Mutating an antibody against the CIDE-N domain of CIDEB

The target was the CIDE-N domain of the human lipid transferase CIDEB: PQRPFRVCDHKRTIRKGLTAATRQELLAKALETLLLNGVLTLVLEEDGTAVDSEDFFQLLEDDTCLMVLQSGQSWSP

The starting antibody Fv, with VH and VL each numbered sequentially, was: VH: QVQLVQSGAEVKKPGASVKVSCKAFGYDFTVFPMHWVRQAPGQGLEWVGWIIPLIDKTNYAQKFQGRVTMTRDTSISTAYMELSRLRSDDTAVYYCARQAETSGAFDIWGQGTMVTVSS VL: DIQMTQSPSSVSASVGDRVTIACRASESIDDNLNWYQQRPGKAPQLLIYAADNLESGVPSRFSGSGSGTDFTLTINSLQPEDFATYYCQQDYGRPITFGGGTKLEIK

All structures and outcomes here were predicted, and none was checked by experiment.

The first round changed VH tryptophan 50 to lysine, VH isoleucine 52 to tryptophan and VL aspartate 31 to leucine, and was computed to be unfavorable against the starting design, which remained the parent. Lys50 traded contact with target Leu31 for a salt bridge to Glu32, and Trp52 pressed against target Ala28, Leu31 and Glu32. The VL leucine, however, could not keep aspartate's hydrogen bond to target Ser71. No one mutation could be blamed.

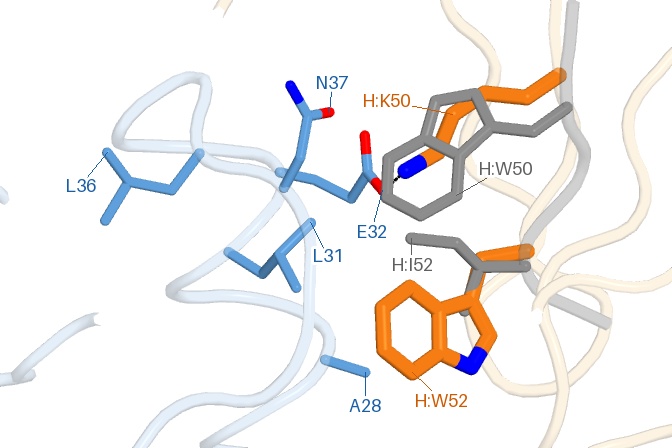
VH Trp52 and Lys50 near target Ala28, Leu31 and Glu32, with old side chains gray, new ones orange and target residues blue. Only one of the repeated predictions is pictured each time, with dashes for its possible hydrogen bonds; the description keeps to bonds found in a majority of the models.

VH glutamine 99 to valine was computed to be slightly favorable and became the parent. Valine gave up a hydrogen bond to the backbone of target Gly38 but still rested against that residue, suggesting that a compact nonpolar group was enough there. Elsewhere, VH Ile52 settled against target Leu31 and Glu32, and the VH Thr102 backbone replaced VL Asp31 in bonding to target Ser71.

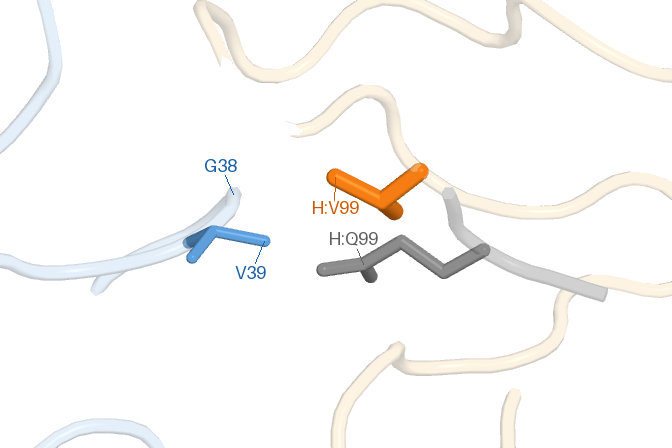
VH glutamine 99 to valine, beside target Gly38 and Val39.

Together, VH leucine 54 to tyrosine, VH lysine 57 to histidine and VL aspartate 91 to serine were computed to be unfavorable. Tyr54 and His57 added hydrogen bonds to target Thr22 and Glu32, respectively, while VL position 91 lost its backbone bond to target Asn37. Exposed hydrogen bonds compete with water, so the additions may have been worth little.

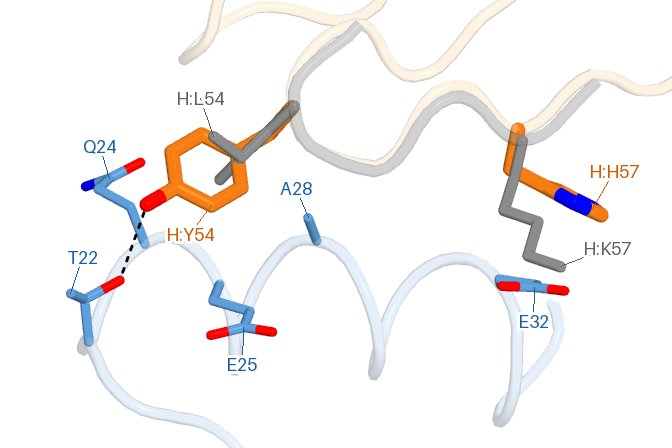
VH Tyr54 and His57 with target Thr22, Gln24, Glu25, Ala28 and Glu32.

VH alanine 105 to glycine was computed to be neutral and was not kept. Neither residue made lasting contact with the target. VL Arg94 gained a salt bridge to target Glu32, while VH contacts with target Gln24, Glu25 and Leu31 fell away.

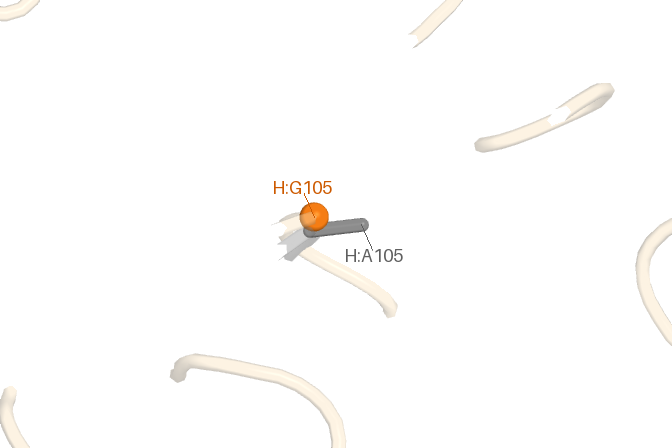
VH alanine 105 to glycine, with no target residue close enough to draw.

The next round combined VH alanine 100 to serine, VH serine 103 to glycine and VL asparagine 32 to tyrosine, and was computed to make no real difference. Both VH positions stayed at the fringe of the interface. The tyrosine reached much farther than asparagine, lying against target Gln70 and hydrogen bonding to Gln73 and the Ser71 backbone, yet the parent stood.

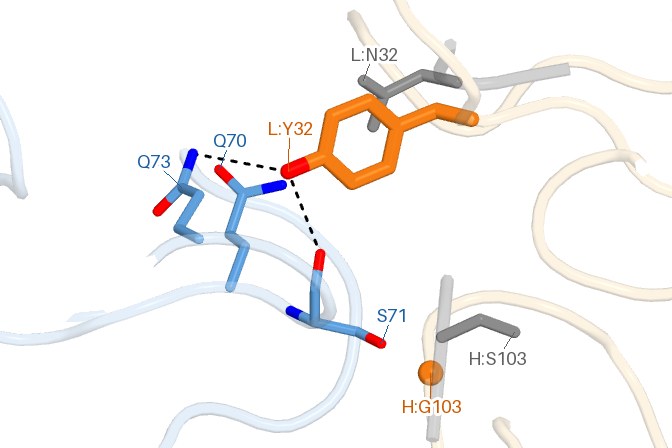
VL Tyr32 and VH Gly103 near target Gln70, Ser71 and Gln73.

VH glycine 104 to methionine was computed to be strongly unfavorable. Glycine had only grazed target Gly38, whereas methionine lay against Asn37, Gly38 and Gln70. The long side chain may have crowded this largely polar patch, or the antibody loop may have needed glycine's backbone freedom.

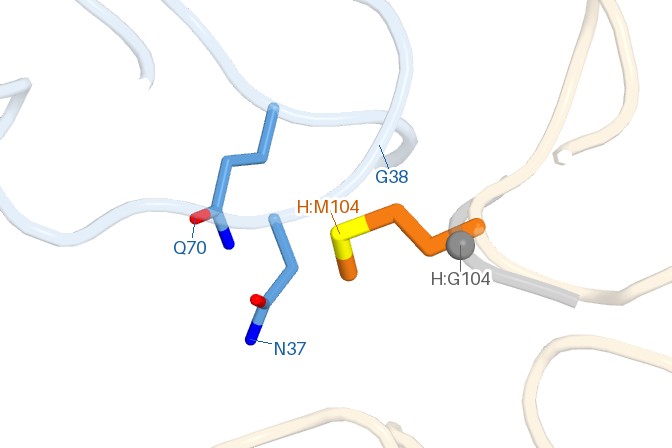
VH glycine 104 to methionine, among target Asn37, Gly38 and Gln70.

Changing VL tyrosine 92 to threonine was computed to be neutral, so tyrosine stayed. The hydrogen bond to target Asn37 came from this residue's backbone and survived, which probably explains the tolerance for a different side chain.

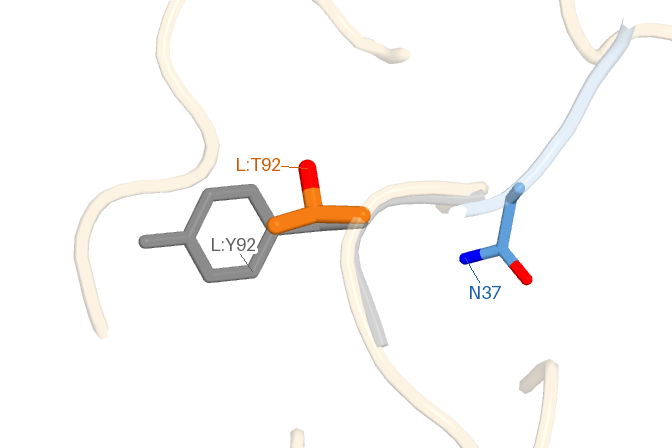
VL tyrosine 92 to threonine, beside target Asn37.

VH serine 103 to alanine was computed to be slightly unfavorable. Both residues merely brushed target Gly38, Val39 and Ser71, and small shifts elsewhere offered no clear explanation.

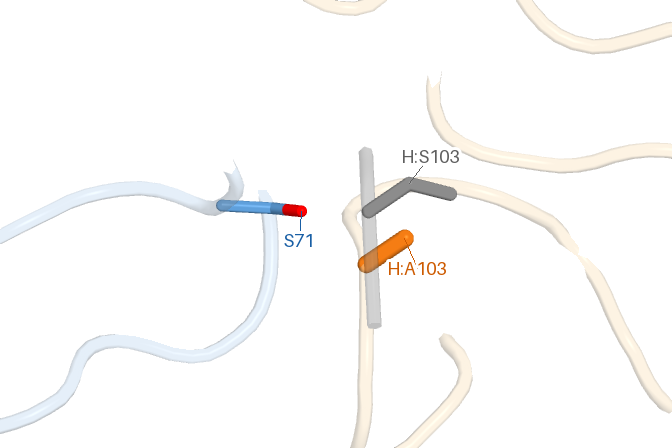
VH serine 103 to alanine, near target Ser71.

A round of VH tryptophan 50 to valine, VL asparagine 32 to tyrosine and VL glycine 93 to serine was computed to be slightly favorable, and all three entered the parent. Valine lost tryptophan's contact with target Leu31, which VH Pro33 took up. VL Tyr32 hydrogen bonded to target Gln73, while VL Ser93, like glycine, only skimmed target Asn37. This round could not apportion the credit.

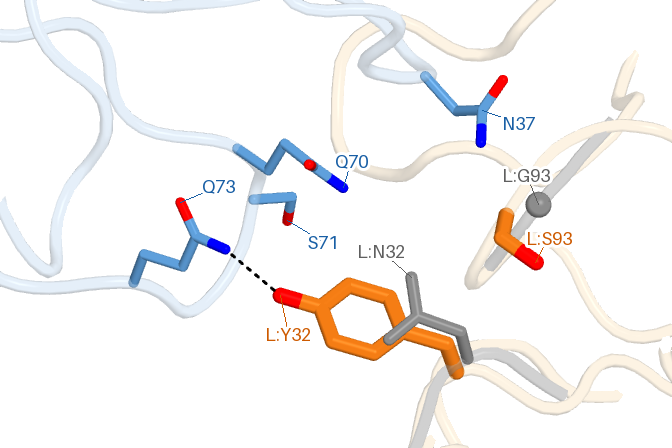
VL Tyr32 and Ser93 with target Asn37, Gln70, Ser71 and Gln73.

VH threonine 58 to alanine was computed to be favorable and was carried forward. Neither residue held any contact with the target, but VL Tyr32 gained a hydrogen bond to the backbone of target Ser71. The benefit was presumably indirect, perhaps a small change in how the antibody sat.

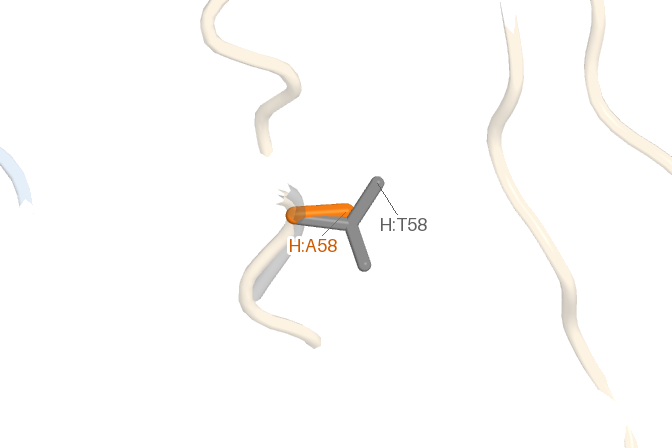
VH threonine 58 to alanine, with no target residue within drawing range.

Tried alone, VH alanine 100 to serine was computed to be neutral and was left behind. Both residues made only glancing contact with target Val39, and the added hydroxyl found no partner on the target.

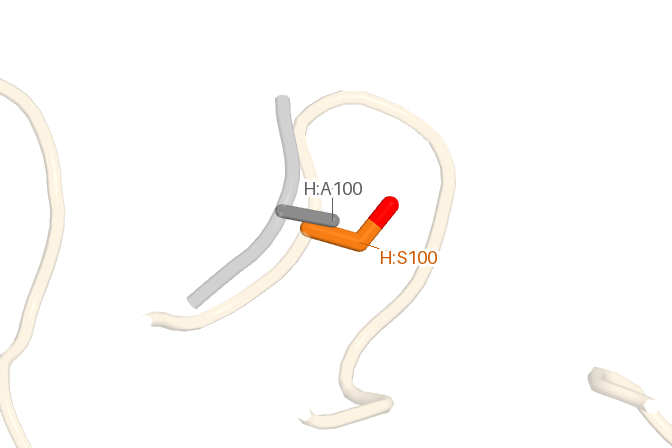
VH alanine 100 to serine, with no target residue near enough to show.

Next came VH proline 33 to valine, VH leucine 54 to phenylalanine and VL tyrosine 32 to aspartate, a set computed to be highly unfavorable. Each position gave something up. Val33 loosened the contact with target Leu31, Phe54 lost target Ala28, and the short Asp32 made neither of tyrosine's bonds to target Ser71 and Gln73. New hydrogen bonds from VL Tyr92 evidently did not compensate.

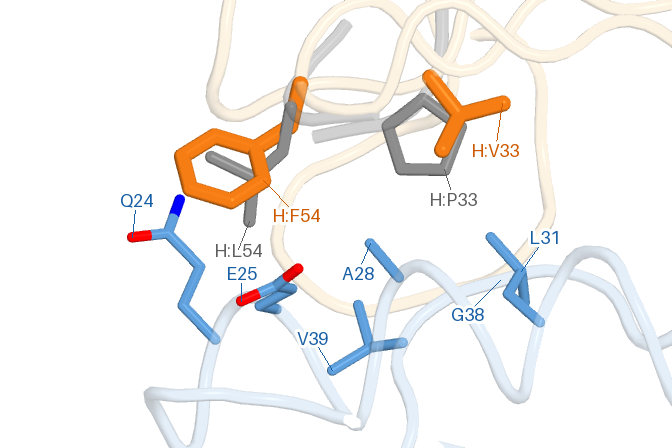
VH Phe54 and Val33 with target Gln24, Glu25, Ala28 and Leu31.

Mutating VH threonine 102 to tyrosine, VH glycine 104 to asparagine and VL isoleucine 96 to leucine was computed to be strongly unfavorable. Target Ser71 lost its bonds to both VH position 102 and VL Tyr32, while VL Leu96 stayed peripheral. VH Asn104 leaned on target Asn37 as methionine had, consistent with a need for glycine, though the accompanying mutations clouded that reading.

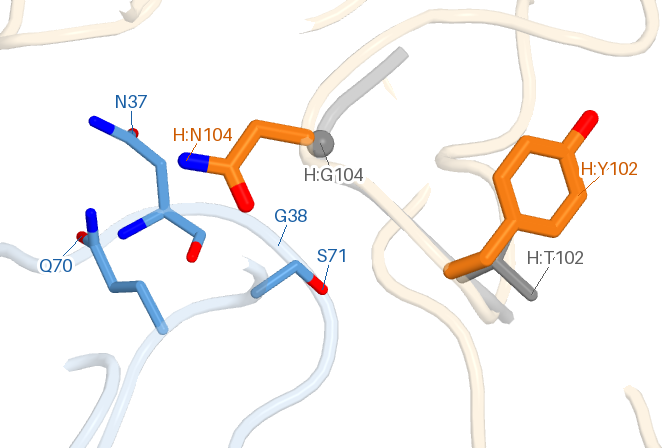
VH Asn104 and Tyr102 near target Asn37, Gly38, Gln70 and Ser71.

Reverting VL serine 93 to glycine was computed to be neutral, and the parent kept serine. Neither residue did more than brush target Asn37. The earlier gain therefore probably came from VH Val50, VL Tyr32 or the two together.

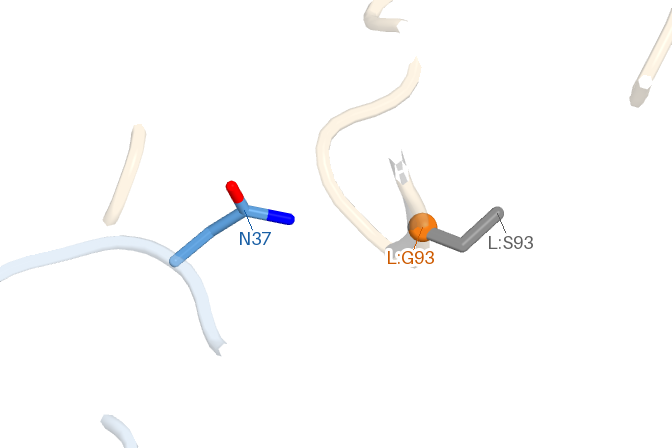
VL serine 93 to glycine, beside target Asn37.

The combination of VH isoleucine 55 to tryptophan, VH serine 103 to asparagine and VL tyrosine 92 to asparagine was computed to be unfavorable by a wide margin. Trp55 kept the contacts with target Ala28 and Lys29 and added Glu32, while both asparagines remained marginal. VL Tyr32 lost its bond to target Gln73, but the contacts did not clearly account for so large a drop.

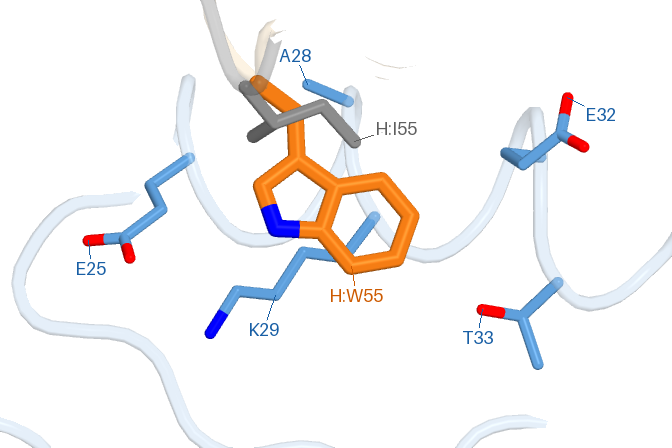
VH isoleucine 55 to tryptophan, near target Ala28, Lys29 and Glu32.

VH alanine 100 to leucine was computed to be unfavorable. Leucine engaged target Val39 no more than alanine had, although VL Tyr32 gained a bond to target Gln70. Since serine had been tolerated, the antibody loop may have had room only for a small residue.

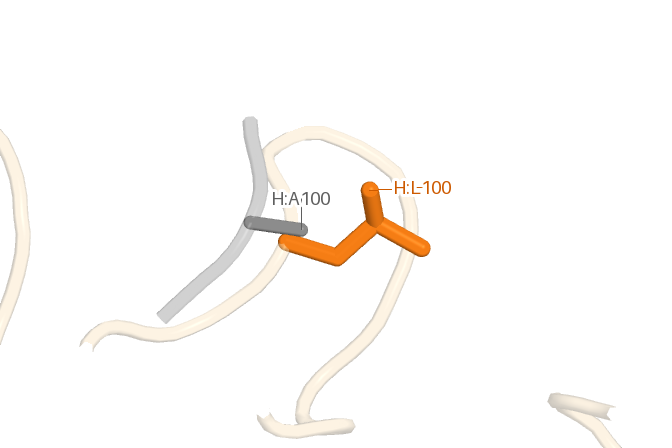
VH alanine 100 to leucine, with no target residue close enough to appear.

The best design carried VH Val50, Ala58 and Val99 with VL Tyr32 and Ser93. It was computed to be far more favorable than the start, with a confidently predicted interface: VH: QVQLVQSGAEVKKPGASVKVSCKAFGYDFTVFPMHWVRQAPGQGLEWVGVIIPLIDKANYAQKFQGRVTMTRDTSISTAYMELSRLRSDDTAVYYCARVAETSGAFDIWGQGTMVTVSS VL: DIQMTQSPSSVSASVGDRVTIACRASESIDDYLNWYQQRPGKAPQLLIYAADNLESGVPSRFSGSGSGTDFTLTINSLQPEDFATYYCQQDYSRPITFGGGTKLEIK

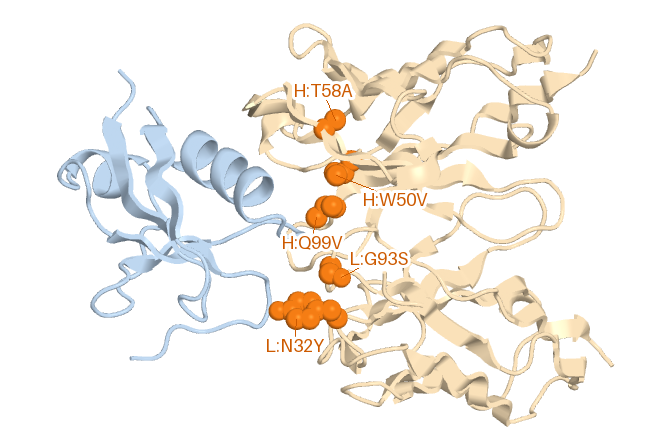
The final complex, with the target pale blue, the antibody pale orange and mutated side chains as orange spheres.

Along the target helix from Gln24 to Glu32, the predictions favored moderately sized nonpolar side chains: VH Pro33, Ile52, Leu54 and Ile55, with VH Lys57 alongside. VH Val99 and Phe32 covered target Gly38 and Val39. The rest of the site called mainly for hydrogen bonds. VL Arg94 lay against target Leu35 and bonded to the Leu36 backbone and Asn37, which the VL Asp91 backbone also held. The VH Thr102 backbone met target Ser71, and the long, hydroxyl-tipped VL Tyr32 reached both Ser71 and Gln73.

The predictions also favored glycine at VH 104, a small residue at VH 100, alanine over threonine at VH 58 and, slightly, serine over alanine at VH 103. They argued against adding bulk merely to gain contacts, most clearly at VH 104. Aromatic residues at VH 52, 54 and 55 appeared only in unfavorable designs, though always alongside other mutations.